# Side-chain replacements in a nanobody against holo-[acyl-carrier-protein] synthase

The target was holo-[acyl-carrier-protein] synthase.

Target sequence: MVYGIGCDLCSIARMEKSLLGPHGAVFARRVFGPAEQAALGLPLAEEEGTARRTAHTVASAAADFAAKEAFLKAAGTGLREPFSLCEIEAVRLPGGAPAYRFSGRSAQWVEARRLRAHLSLSHEDGMAMAYCILETET

Starting nanobody, numbered sequentially along its chain: QVQLVETGGGLVQPGGSLKLSCAASGSHISGFNMGWYRQAPGKQRELVATMFALGVGFSEDSVKGRFTISRDNAKNTVYLQMNSLKPEDTAVYYCNAVDGDEDGAQYWGQGTQVTVSS

All structures and effects on binding were computed rather than measured.

## 1. Isoleucine in place of Val98

With isoleucine in place of the binder's Val98, the predicted interface was neither stronger nor weaker. Both side chains rested against target Pro22 from CDR3, so the extra carbon found no new partner. The starting design was retained.

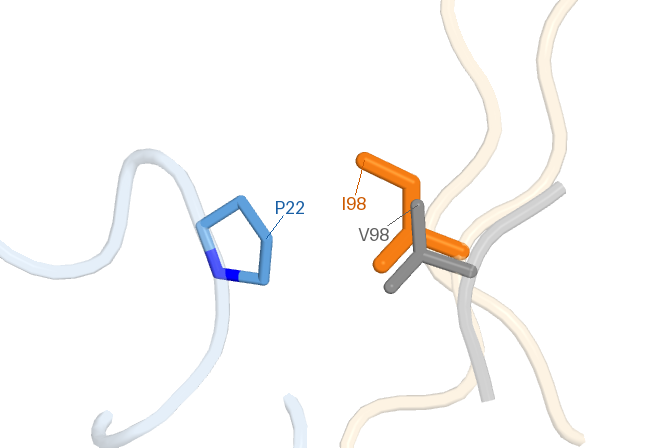
Isoleucine (orange) in place of Val98 (gray), with target Pro22 (blue). Only one of the repeated predictions is pictured each time, with dashes for its possible hydrogen bonds; the text goes by what most predictions agree on, which may be fewer bonds.

## 2. Threonine in place of Gly100

In the variant with threonine in place of Gly100, the binder's modelled hold was essentially unchanged. The CDR3 glycine had grazed target Lys17, and threonine added only a faint contact with target Gly21. It was not kept.

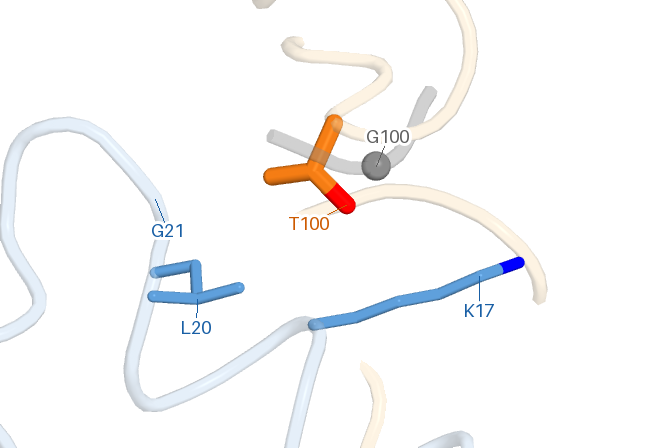
Threonine in place of Gly100, with target Lys17, Leu20 and Gly21.

## 3. Asparagine in place of Gly100

For predicted binding, asparagine in place of Gly100 was harmful. The variant could not be positioned reliably on the target, so its contacts offered no explanation, and the starting design remained the best design so far.

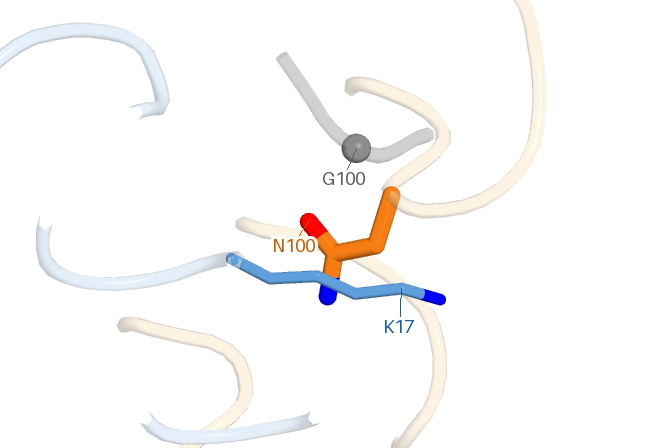
Asparagine in place of Gly100, laid onto the earlier pose, with target Lys17.

## 4. Asparagine in place of Asp101

When asparagine was put in place of Asp101, computed binding stayed about level. The replacement removed a negative charge from CDR3 and gave up a contact with target Leu20, suggesting that neither mattered much in this design. Aspartate was retained.

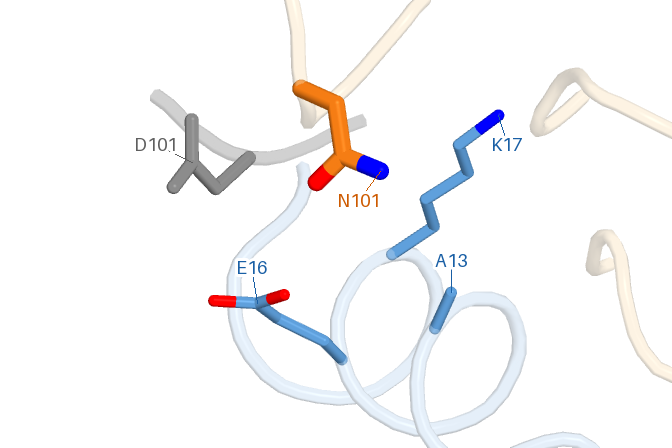
Asparagine in place of Asp101, with the earlier binder laid onto the new pose beside target Ala13, Glu16 and Lys17.

## 5. Isoleucine in place of Ala53

With isoleucine in place of Ala53, the predicted interface became stronger. The CDR2 alanine had only brushed the target's helical Arg14, Lys17 and Ser18, whereas isoleucine lay against Arg14 and Lys17 and made a backbone hydrogen bond to Arg14. Arginine and lysine have long hydrocarbon stems, which probably suited the larger nonpolar side chain.

Elsewhere, binder Glu60 gained a salt bridge with target Arg30, although binder Arg71 approached the like-charged target Arg14. The binder's Gly31 and Asn33 lost hydrogen bonds to target Lys17, and its Phe52 left target Ser18. The variant became the best design so far.

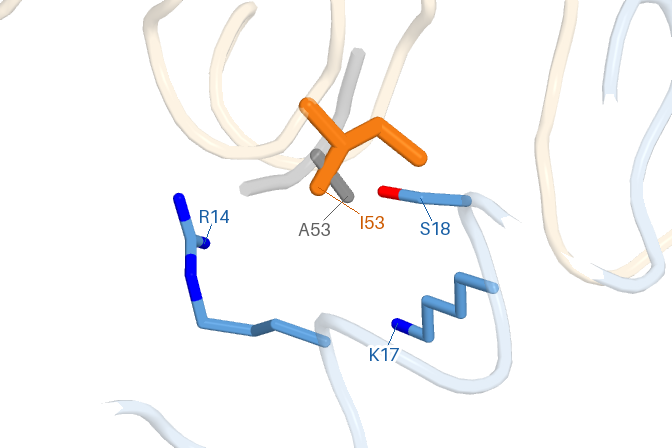
Isoleucine in place of Ala53, with target Arg14, Lys17 and Ser18.

## 6. Glutamate in place of Asn33

In the variant with glutamate in place of Asn33, the binder's computed hold was stronger. This CDR1 asparagine had by then been hydrogen-bonded to the backbone of target Pro22. Glutamate lay along that proline and hydrogen-bonded to target His23, so its longer reach may have suited the loop. Binder Glu60 lost its salt bridge, but the replacement was carried forward.

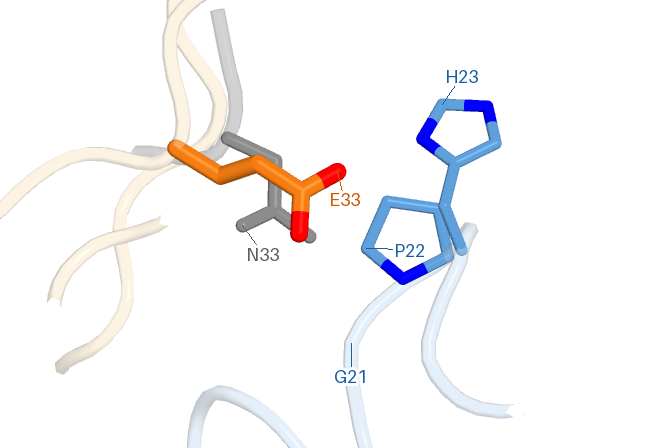
Glutamate in place of Asn33, with target Gly21, Pro22 and His23.

## 7. Glutamate in place of Ser30

For predicted binding, glutamate in place of Ser30 was inconsequential. Either residue at this CDR1 position made a backbone hydrogen bond to target Arg14, and the added carboxylate formed no salt bridge. Serine stayed.

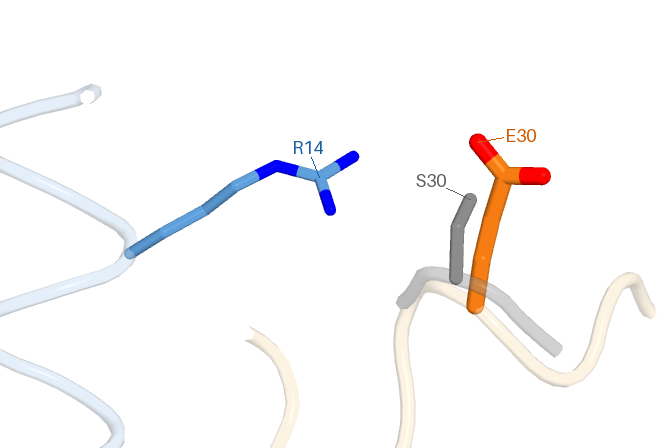
Glutamate in place of Ser30, with target Arg14.

## 8. Asparagine in place of Gly104

When asparagine was put in place of Gly104, predicted binding rose. The CDR3 glycine had made no consistent contact, while asparagine skimmed the target loop at Leu20, Gly21 and Pro22. Binder Tyr37 took over from Glu33 in hydrogen-bonding to target His23. Target Arg14 lost its hydrogen bond with binder Ile53 but was no longer near binder Arg71. Reduced repulsion may have helped, though no single contact explained the gain. Asn104 was kept.

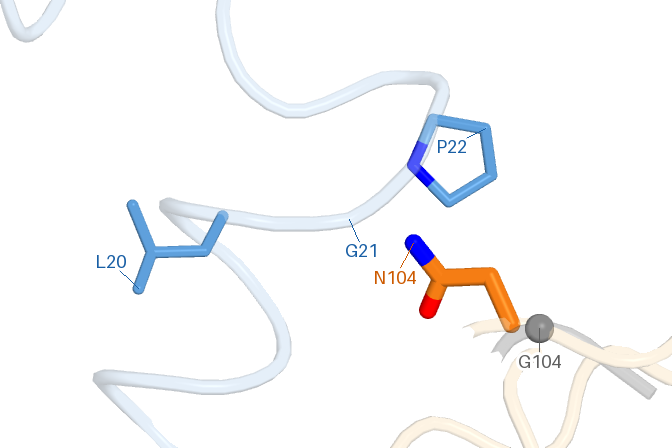
Asparagine in place of Gly104, with target Leu20, Gly21 and Pro22.

## 9. Glycine in place of Leu54

With glycine in place of Leu54, the modelled interface became much weaker. This CDR2 leucine had nestled among target Cys10, Arg14, Met15, Phe27 and Phe65, and glycine kept none of those contacts, presumably leaving a largely hydrophobic pocket empty. Binder Ser30 also lost its hydrogen bond to target Arg14. Leucine was retained.

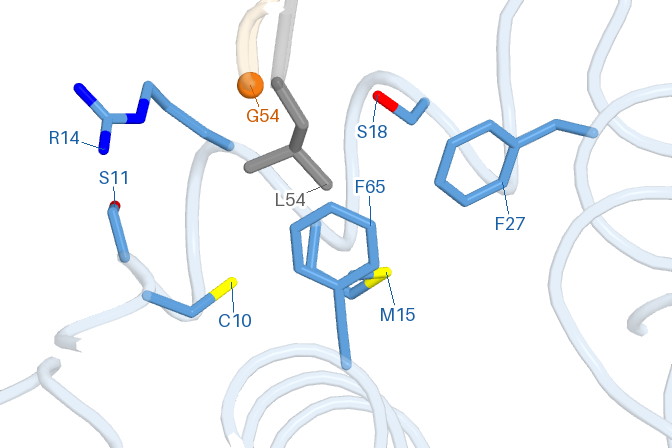
Glycine in place of Leu54, with target Cys10, Arg14, Met15, Phe27 and Phe65 among the residues drawn.

## 10. Replacements at positions 31, 50, 59 and 104

In the variant with alanine in place of Gly31, valine in place of Thr50, tyrosine in place of Ser59 and alanine in place of Asn104, the binder's predicted hold was far weaker. Positions 31 and 50 remained marginal contacts. In CDR2, Tyr59 lacked serine's backbone hydrogen bond to target Arg30, and in CDR3, Ala104 no longer skimmed the target loop. Either loss could have contributed, but the effects could not be separated. None of the replacements was kept.

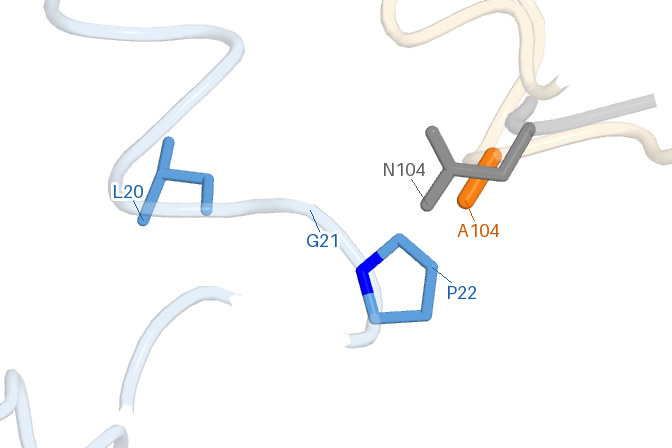
Alanine in place of Asn104, with target Leu20, Gly21 and Pro22.

## 11. Replacements at positions 28, 31, 98 and 100

For computed binding, the combination of proline in place of His28, aspartate in place of Gly31, isoleucine in place of Val98 and leucine in place of Gly100 was beneficial. In CDR1, position 28 still had no stable contact and position 31 still grazed target Arg14. Ile98, neutral alone in trial 1, stayed against target Pro22.

Leu100 settled onto target Lys17 and Pro22, covering nonpolar surface that glycine had not. Hydrogen bonds also returned from binder Glu33 to target His23, replacing that of Tyr37, and from binder Ile53 to target Arg14. Leucine was a plausible contributor but was never tested alone. The whole set entered the best design so far.

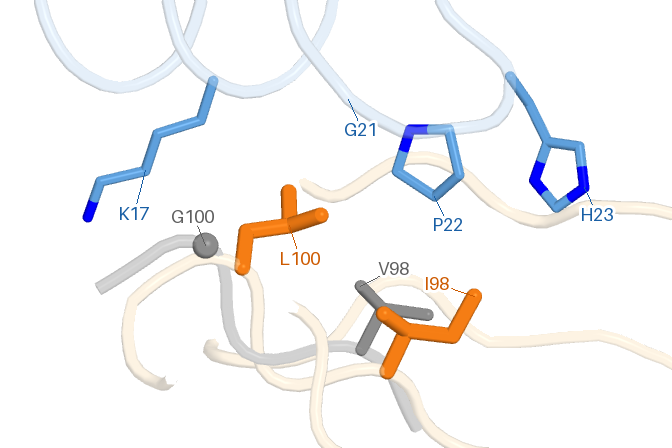
Leucine in place of Gly100 and isoleucine in place of Val98, with target Lys17, Gly21, Pro22 and His23.

## 12. Tyrosine in place of Glu33

When tyrosine was put in place of Glu33, predicted binding fell sharply. Tyrosine met target Pro22 and hydrogen-bonded to the target backbone at Lys17 and Ser18, but gave up glutamate's bond to target His23. In the binder's framework, Leu47 left that histidine and Asp61 lost its salt bridge with target Arg30. The bulky ring may have won local contacts by shifting the rest of the binder. Glutamate stayed.

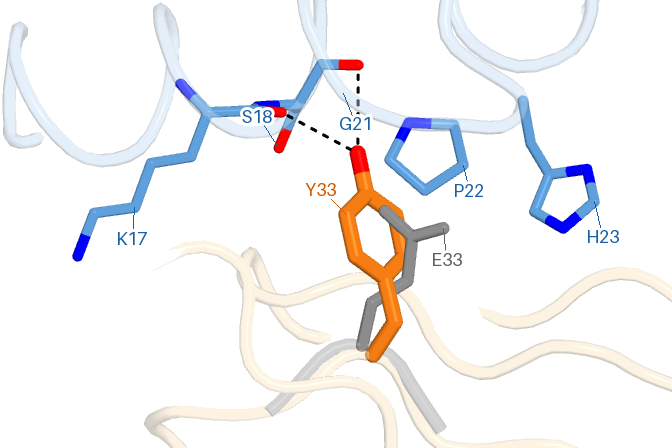
Tyrosine in place of Glu33, with target Lys17, Ser18, Gly21, Pro22 and His23.

## 13. Aspartate in place of Leu54

With aspartate in place of Leu54, the computed interface became weaker. On the target, aspartate still touched Phe27 and Phe65 and gained a hydrogen bond to Ser18, but lost Cys10, Arg14 and Met15. Burying a charge is costly, although partly filling the pocket may explain why it did less harm than glycine. It was discarded.

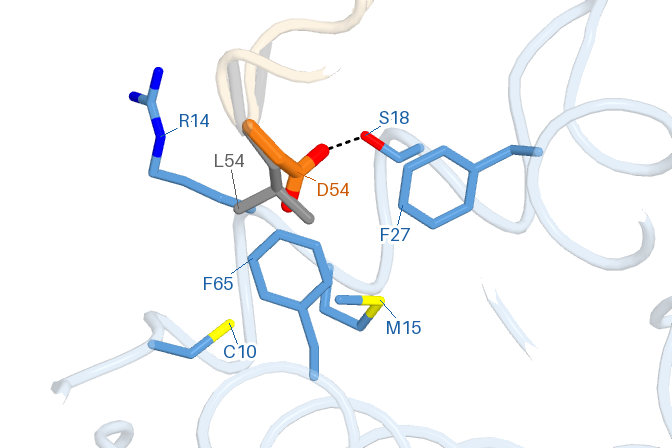
Aspartate in place of Leu54, with target Cys10, Arg14, Met15, Ser18, Phe27 and Phe65.

## 14. Arginine in place of Glu102

In the variant with arginine in place of Glu102, the binder's modelled hold was about the same. Neither residue at this CDR3 position consistently reached the target, which probably explained why reversing the charge mattered little. Glutamate was retained.

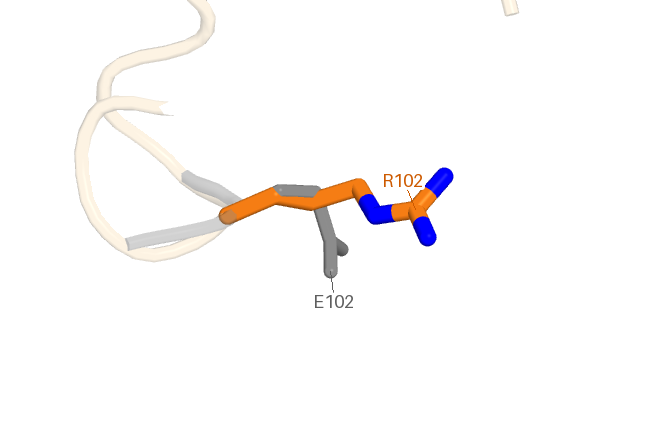
Arginine in place of Glu102, with no target residue near enough to draw.

## 15. Isoleucine in place of Phe58

For predicted binding, isoleucine in place of Phe58 made little difference. The CDR2 side chain stayed against target Arg30 but left target Val31, while binder Lys64 drew near the like-charged Arg30. The aromatic ring appeared dispensable, but without a gain, phenylalanine stayed.

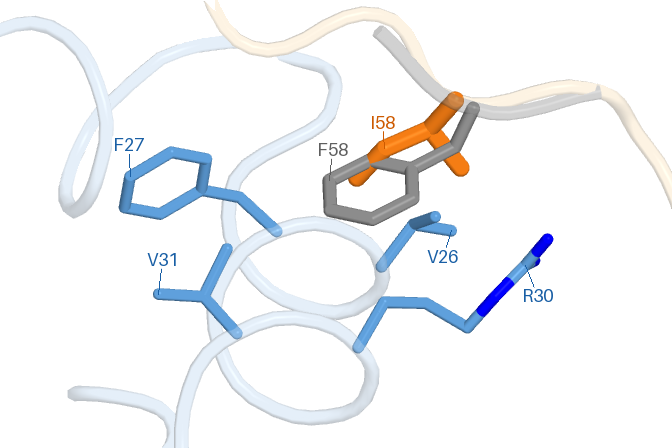
Isoleucine in place of Phe58, with target Val26, Phe27, Arg30 and Val31.

## 16. Tryptophan in place of Ile53

When tryptophan was put in place of Ile53, computed binding dropped steeply. On the target helix, tryptophan touched Arg14 and hydrogen-bonded to Ser18, but lost the Lys17 contact and the backbone bond to Arg14. Binder Ser30 also lost its hydrogen bond, and binder Leu54 parted from target Cys10 and Arg14. The indole was probably too large, partly unseating the neighbouring leucine. Isoleucine was retained.

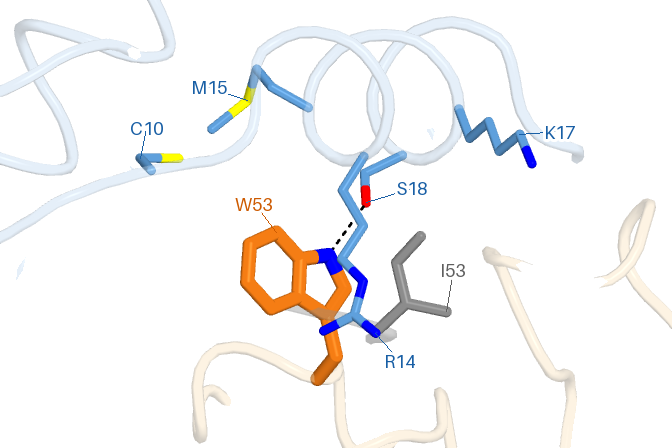
Tryptophan in place of Ile53, with target Cys10, Arg14, Met15, Lys17 and Ser18.

## The resulting design and the target's preferences

The best design overall, reached in trial 11, was predicted to bind far better than the starting nanobody, through a confidently modelled interface. Its new residues were Pro28, Asp31, Glu33, Ile53, Ile98, Leu100 and Asn104.

Final sequence: QVQLVETGGGLVQPGGSLKLSCAASGSPISDFEMGWYRQAPGKQRELVATMFILGVGFSEDSVKGRFTISRDNAKNTVYLQMNSLKPEDTAVYYCNAIDLDEDNAQYWGQGTQVTVSS

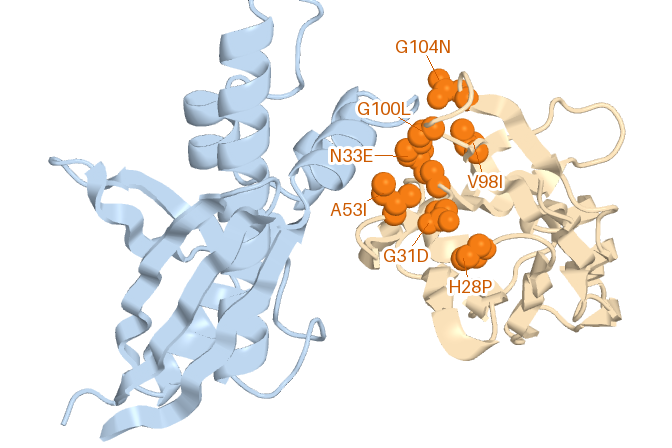
The final complex, with the target pale blue, the binder pale orange and the replaced side chains as orange spheres.

The predictions favored a hydrophobic CDR2, with Phe52, Leu54 and Val56 gathered around target Phe27. Position 54 called for a nonpolar side chain that filled its pocket, and position 53 for a medium-sized aliphatic one against target Arg14 and Lys17. Position 58 accepted phenylalanine or isoleucine.

Around this core, the predictions favored binder Glu33 beside target His23, Asn104 near the same loop and, less certainly, Leu100 joining valine or isoleucine at position 98 over target Pro22. The final model also tied target Arg30 to binder Ser59 and Asp61, target Arg14 to binder Ser30, and target Lys17 to binder Asp101. The predictions argued against glycine or aspartate at position 54, asparagine at position 100, and large aromatic rings at positions 33 and 53, where new hydrogen bonds came with losses elsewhere.